Substitutions in a minibinder against an Oxalobacteraceae surface-adhesin protein E-like domain-containing protein

Target sequence: MKKLALTLTLGLACVVANAADWQSVGSSDTSELKLDQASIKESNGIREAWSMWNFKEPRKNDGDPKALATFQSYQDFTQYNCKAKTLRLSKEILFAELDGAGAKVDHSDALKGATFVKPAAGSVAEVMMNFVCNFPLDGKPAPAK

Starting binder sequence: MESEDEFLKKVEKIVREEMEDDEELGLSVEEKIELLKEFKNSAEFHLYYQYHAGSTKEEVKELLRKLIEIRKKRKEEQ

Backbone model:
Amino acid sequence: MKKLALTLTLGLACVVANAADWQSVGSSDTSELKLDQASIKESNGIREAWSMWNFKEPRKNDGDPKALATFQSYQDFTQYNCKAKTLRLSKEILFAELDGAGAKVDHSDALKGATFVKPAAGSVAEVMMNFVCNFPLDGKPAPAK
Amino acid sequence: MESEDEFLKKVEKIVREEMEDDEELGLSVEEKIELLKEFKNSAEFHLYYQYHAGSTKEEVKELLRKLIEIRKKRKEEQ
Repeated sequence: MKKLALTLTLGLACVVANAADWQSVGSSDTSELKLDQASIKESNGIREAWSMWNFKEPRKNDGDPKALATFQSYQDFTQYNCKAKTLRLSKEILFAELDGAGAKVDHSDALKGATFVKPAAGSVAEVMMNFVCNFPLDGKPAPAK
Repeated sequence: MESEDEFLKKVEKIVREEMEDDEELGLSVEEKIELLKEFKNSAEFHLYYQYHAGSTKEEVKELLRKLIEIRKKRKEEQ
């Protein structure tokens, strides 16, 4: 009996090491913004991360309703130049259900030609950039202001 | 964090108060408001909301120009 309990504990620990780590960054009456902290990576002076919006109610996909009639979440992949305080949205995927579930459509083609831009002071993107750029990574110092 | 609905109301206020005489876009105030409402749930509008304060006439004009272009492209693909 003691050996069976040890085996179950080890199995659970292995699964956790590979999971996404969605943490809330902010919310309102209608929506919540989350950041996958496990997705944060740095390469060539640029940080990259996945974020997700969850909406309390499904929303019409006004931009391309034939591809997906409604969405209730979407996930963004964003690149951050933490020294310059600029960012670029490079991927966006709309999902029919909460938490990136259900039918999906890749909306990234609408992002063609996007460049690094400075988010407005007080914008949602500035809040997210501050969170991503100040997140501790092993072996890497936080970027200078 | 400002909600998307509060942001939209702020943008609509700028249209009503600062763009009544603006003829550049070829739209009345009411047509500009209806365009914003048409696209309020679009990814394009949500992208604007994420990165902008929506606090100046010029920012709002840039948004409206983009939405007009998207609407025209959608019509051409019908």

The site on this adhesin E-like protein comprised strands bearing the aromatic residues Trp53, Phe55 and Tyr74, a charged loop including Arg59, Lys60 and Asp62, and the helical residues Val124 and Ala125. The 78-residue binder placed its third helix across the site, making contact through His46, Leu47, Tyr49, Gln50 and Tyr51. Binder Met1 also lay against target Trp53 and Val124, while binder Glu4, Asn41 and Arg74 met the charged loop.

All structures and effects on binding were computed, and none was tested experimentally. Each mutant was made from and compared with the baseline, the best design up to that point.

(1) For the binder carrying Gln50Ile, predicted association was on par with the starting baseline. Isoleucine traded a hydrogen bond to target Tyr74 for packing against Trp53, Val124 and Ala125, and kept the backbone hydrogen bonds to the latter two. The gain and loss may have balanced, and Gln50 stayed.

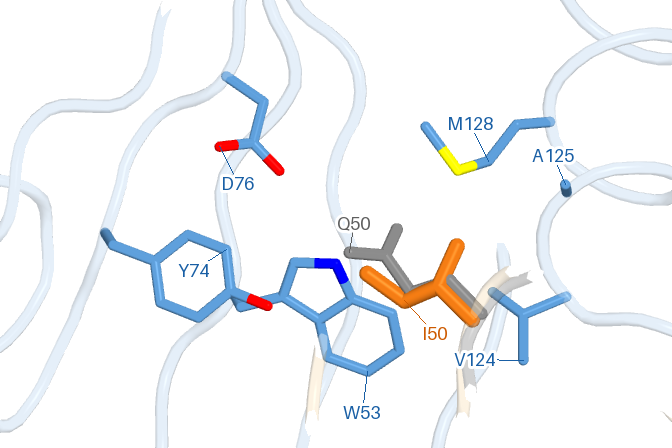
Gln50Ile, with the old side chain in gray, the new one in orange, and target residues including Trp53, Tyr74, Val124 and Ala125 in blue. Dashes in these pictures mark polar contacts in a single prediction; only those that persist from model to model count as bonds in the text.

(2) Binding was modeled for Asp5Ile, which neither helped nor hurt. Both side chains, on the first helix, only grazed target Thr30, suggesting a position too peripheral to matter much. The baseline was unchanged.

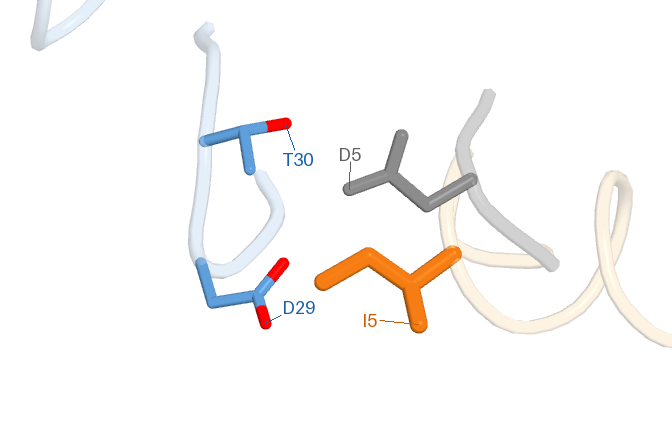
Asp5Ile beside target Asp29 and Thr30.

(3) Gly54Asn seemed to help predicted binding and was carried forward. Neither residue at this loop position held a steady contact with the target, so direct contacts did not explain the gain. Elsewhere, binder Phe39 came against target Asp62, binder Gln50 packed against Val124, and binder Tyr51 gained a hydrogen bond to Thr78.

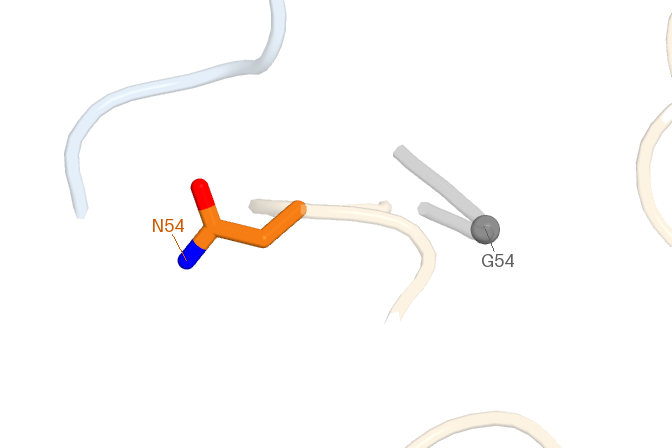
Gly54Asn, with the old binder laid onto the new pose and no target residue near enough to draw.

(4) Introducing Asn41Gly was expected to make binding weaker. The asparagine, in a binder loop, had rested against target Arg59, whereas glycine offered that residue a backbone hydrogen bond. Removing the side chain may have made the loop too flexible, and the substitution was dropped.

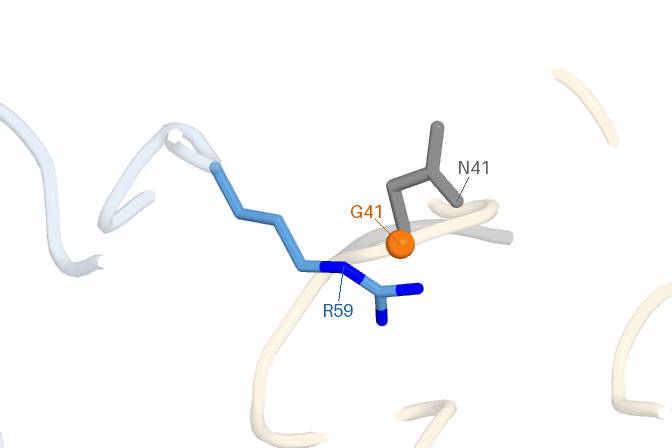
Asn41Gly beside target Arg59.

(5) The Tyr51Asn change was predicted to help binding and entered the baseline. Tyrosine had formed hydrogen bonds with target Asp76 and Thr78 and lain against Leu87, Leu89 and Ala125. Asparagine kept only the Leu89 contact. These losses did not explain the improvement, although the bulky ring may have fitted with some strain.

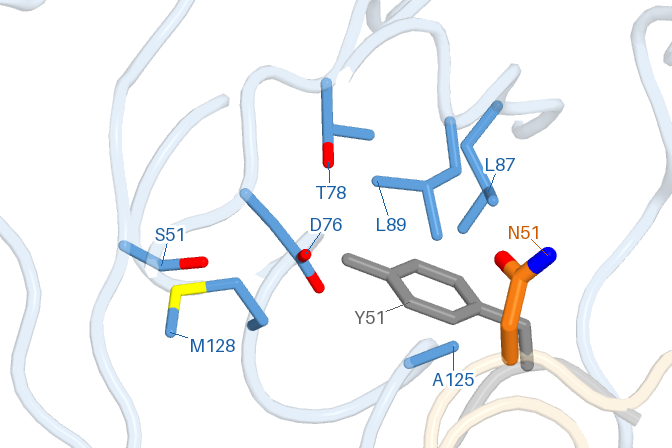
Tyr51Asn among target Asp76, Thr78, Leu87, Leu89 and Ala125.

(6) For the Ala43Thr mutant, modeled association was disfavored relative to the baseline. Alanine, on the third helix, had touched target Phe71 and Leu94. Threonine kept Phe71, lost Leu94 and formed a hydrogen bond to target His107, while binder Glu44 lost its own bond to that residue. A polar, beta-branched side chain apparently suited this largely nonpolar patch poorly, and it was not kept.

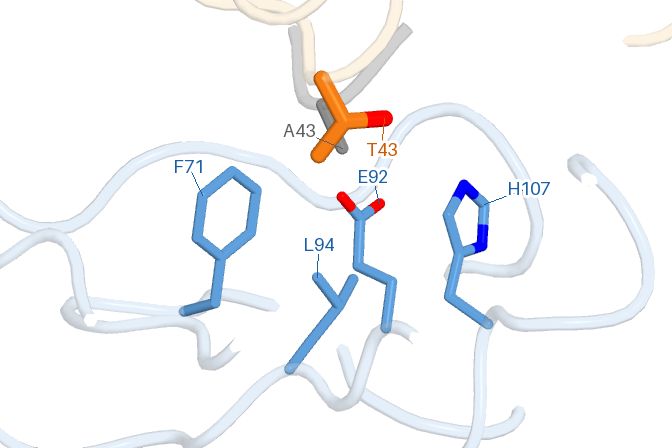
Ala43Thr with target Phe71, Glu92, Leu94 and His107.

(7) Binding was computed for Lys66Arg, which made no appreciable difference and was not retained. The substitution preserved the positive charge at a fourth-helix position that only brushed target Ala110 with either side chain.

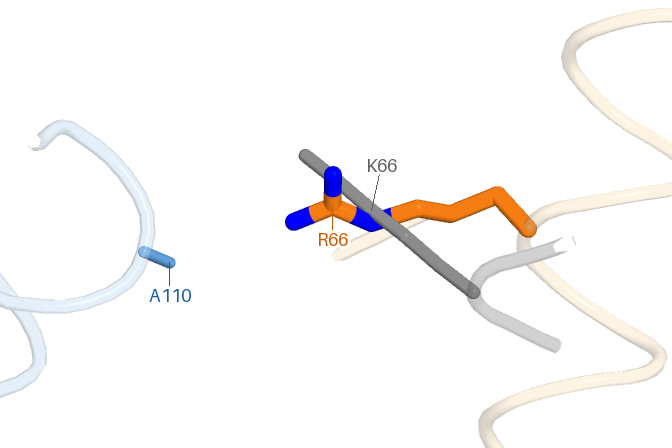
Lys66Arg near target Ala110.

(8) Leu47Val appeared to hurt predicted binding severely and was rejected. Leucine had contacted target Leu111 in this baseline, whereas valine met Leu89, and binder Ser42 and Ala43 lost their respective contacts with target Asp62 and Leu94. Valine is shorter and less favorable in a helix, so it may have disturbed how the third helix sat on the target.

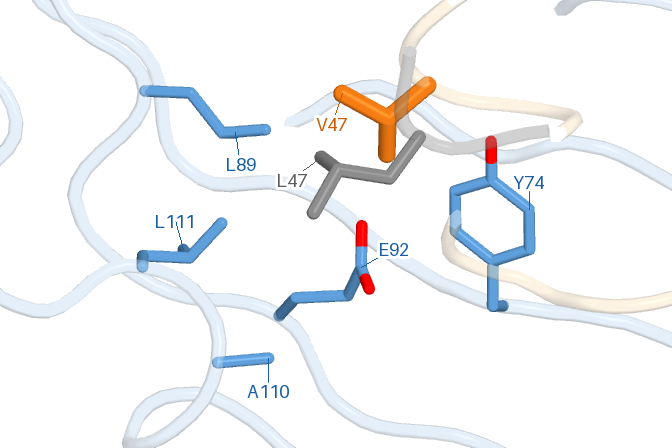
Leu47Val among target Tyr74, Leu89, Glu92 and Leu111.

(9) Adding His46Phe was expected to make binding much weaker, and histidine stayed. Both rings lay against target Trp53, Phe55 and Tyr74, but phenylalanine could not reproduce the hydrogen bond to Tyr74. Binder Tyr49 also lost its packing against target Trp53 and Val124. This aromatic cluster seemed to prefer the smaller, polar ring.

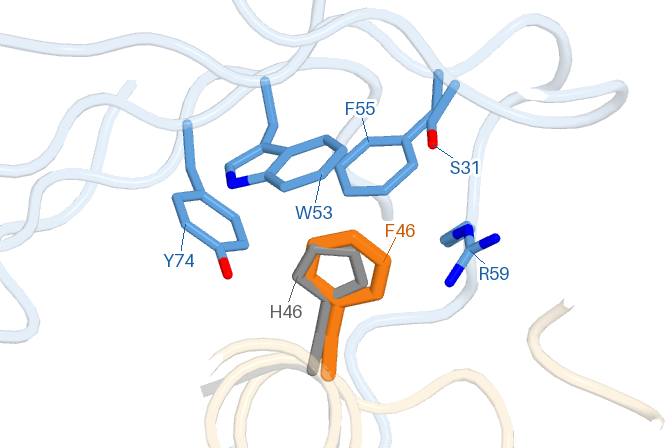
His46Phe with target Trp53, Phe55 and Tyr74.

(10) The Glu4Lys change hurt computed binding and was discarded. A salt bridge to target Arg59 gave way to two positive charges close together. The binder shifted, losing packing against target Asp62 and Phe71, plausibly in response to that repulsion.

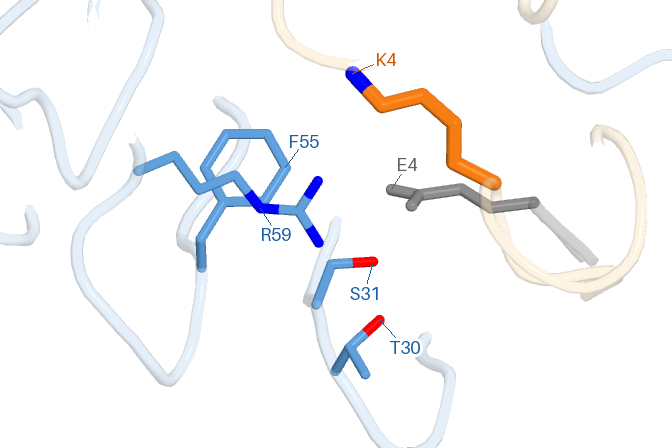
Glu4Lys near target Thr30, Ser31, Phe55 and Arg59.

(11) With Ala43Pro, predicted association roughly matched the baseline, which stood. The pose shifted, and proline met target His107 and Ala110 in place of Phe71 and Leu94. New contacts, including a salt bridge from binder Asp5 to target Arg59, may have offset those lost.

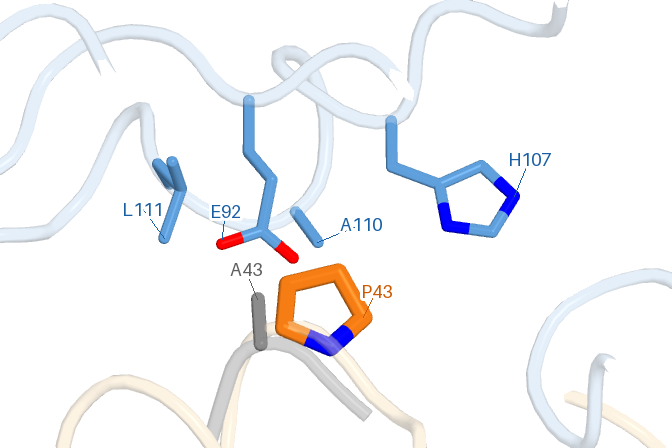
Ala43Pro, with the old binder laid onto the new pose, near target Glu92, His107, Ala110 and Leu111.

(12) Binding was modeled for Ala43Leu, which helped, and this mutant became the baseline. Leucine preserved alanine's contacts with target Phe71 and Leu94 and also reached Tyr74 and His107. Its longer, helix-compatible nonpolar side chain probably filled the patch in a way that alanine, threonine and proline had not.

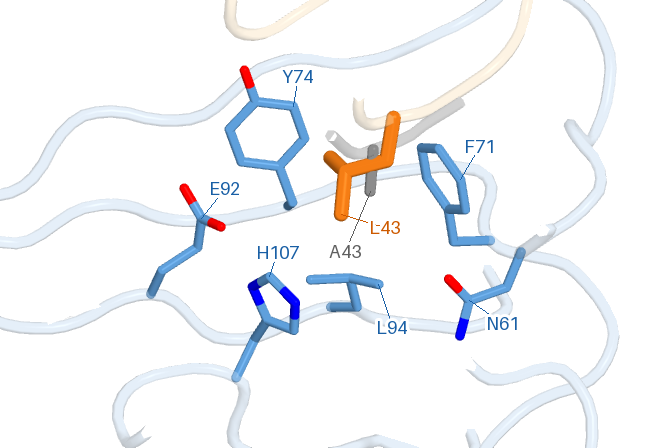
Ala43Leu among target Phe71, Tyr74, Leu94 and His107.

(13) Asn41Gln seemed neutral for predicted binding and was not adopted. Glutamine remained against target Arg59, adding a hydrogen bond to it and a backbone hydrogen bond with Lys60. Such bonds may have gained little because they replaced bonds to water.

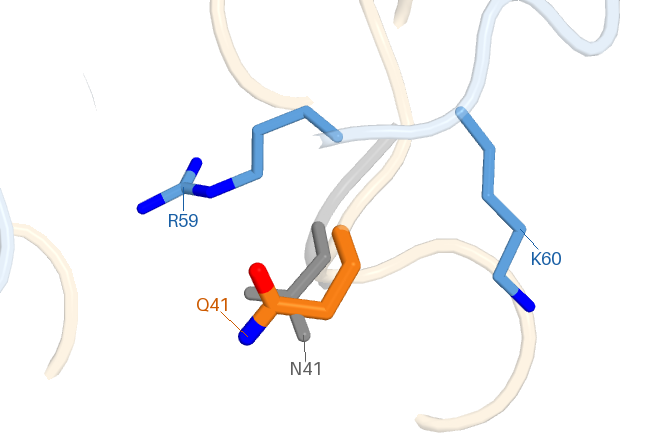
Asn41Gln beside target Arg59 and Lys60.

(14) Introducing Glu4Asn was expected to weaken binding, so glutamate remained. The shorter, neutral side chain lost both the hydrogen bond to target Thr30 and the salt bridge to Arg59, scarcely reaching either. Together with the lysine mutant, this suggested that an acid within reach of Arg59 was valuable in itself.

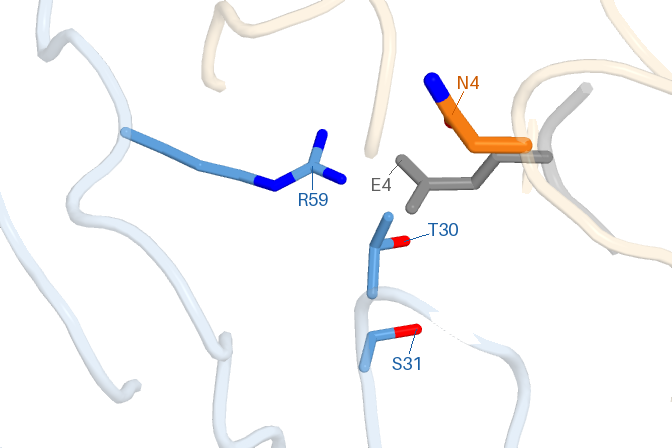
Glu4Asn near target Thr30, Ser31 and Arg59.

(15) The Asn41Asp change was neutral for computed binding and was left out. Aspartate gave up the packing against target Arg59 and made a backbone hydrogen bond with Lys60, without forming a salt bridge to either. Because asparagine, glutamine and aspartate fared alike, the glycine penalty more likely reflected loop flexibility than one lost contact.

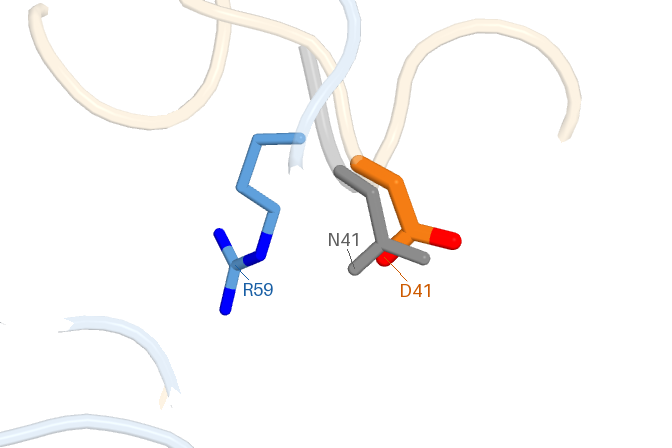
Asn41Asp beside target Arg59.

(16) For the binder carrying Phe39Trp, predicted association was less favorable than for the baseline, which was kept. Either ring on the second helix rested against target Asp62. With tryptophan, however, binder Ile70 lost contact with Asp62, binder Asn41 its packing against Arg59, and binder Glu4 its hydrogen bond to Thr30. The larger ring may have crowded the fit around the charged loop.

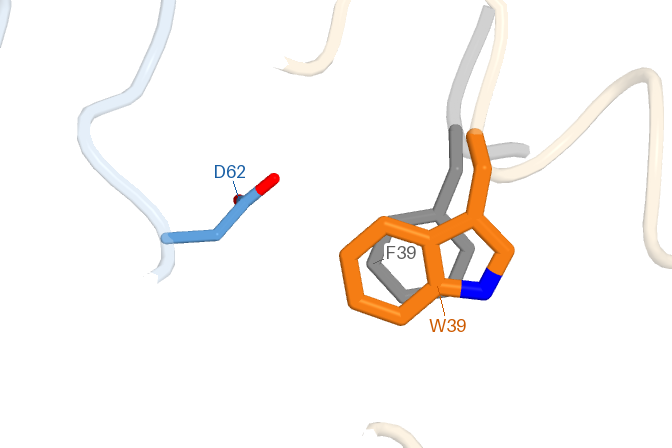
Phe39Trp beside target Asp62.

(17) Binding was computed for Gln50Met, which neither helped nor hurt and was set aside. Methionine packed against target Trp53 where glutamine had made a hydrogen bond, and the backbone bonds to Val124 and Ala125 persisted. As with isoleucine, the main chain appeared to matter more than the side chain.

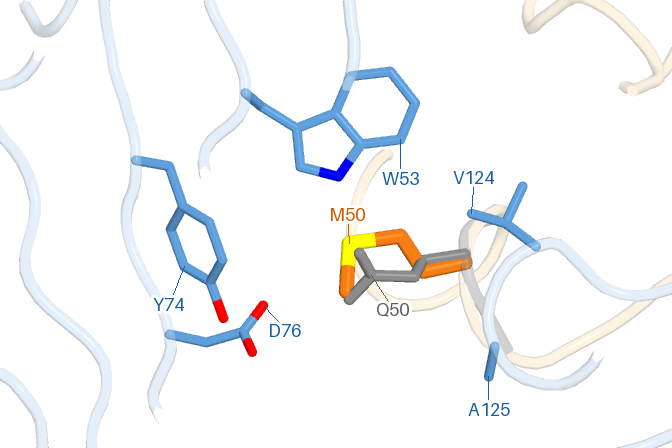
Gln50Met among target Trp53, Tyr74, Val124 and Ala125.

(18) Ser42Asn appeared to leave predicted binding about the same and was not carried forward. The loop serine had only skimmed target Lys60 and Asp62, whereas asparagine packed against both and formed a hydrogen bond to Asp62. Binder Glu4 lost its bond to target Thr30 and binder Leu43 its contact with Tyr74, perhaps canceling the gain.

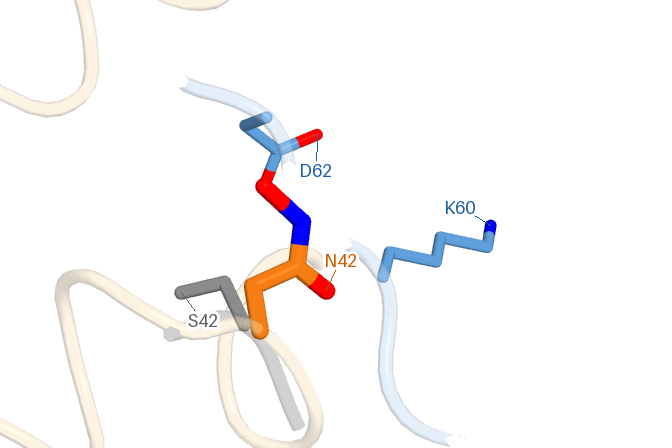
Ser42Asn beside target Lys60 and Asp62.

The best design in the series was Ala43Leu + Tyr51Asn + Gly54Asn. Its predicted binding was far better than that of the starting binder, and its interface was modeled with confidence.

Final binder sequence: MESEDEFLKKVEKIVREEMEDDEELGLSVEEKIELLKEFKNSLEFHLYYQNHANSTKEEVKELLRKLIEIRKKRKEEQ

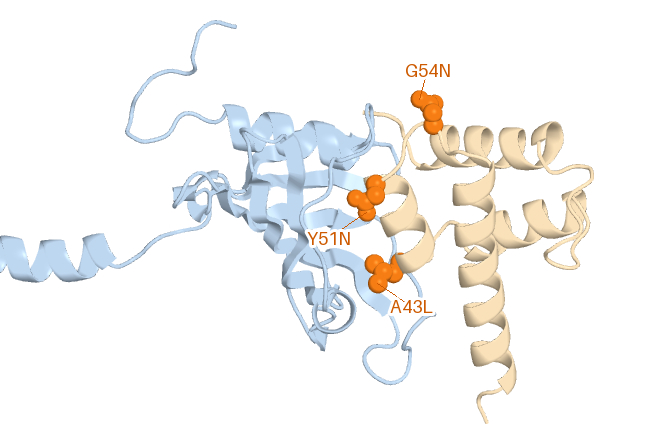
The whole final complex, with the target in pale blue, the binder in pale orange and side chains that differ from the start as orange spheres.

Overall, the predictions favored an interface carried by the binder's third helix. This meant histidine at position 46, set against target Trp53, Phe55 and Tyr74 with a hydrogen bond to Tyr74, together with leucine at 43 on the Phe71 and Leu94 patch and leucine at 47, finally beside Tyr74 and Glu92. Binder position 50 made backbone bonds to target Val124 and Ala125 equally with glutamine, isoleucine or methionine. Asparagine was preferred over tyrosine at 51 and over glycine at 54, for reasons the contacts left unclear.

At the target's charged loop, the predictions favored binder Glu4 paired with Arg59, binder Phe39 against Asp62, and any of the polar side chains tried at 41. Extra hydrogen bonds from binder positions 41 and 42 brought no clear benefit. The substitutions they most strongly disfavored were valine at 47 and phenylalanine at 46, followed by lysine or asparagine at 4, tryptophan at 39, glycine at 41 and threonine at 43.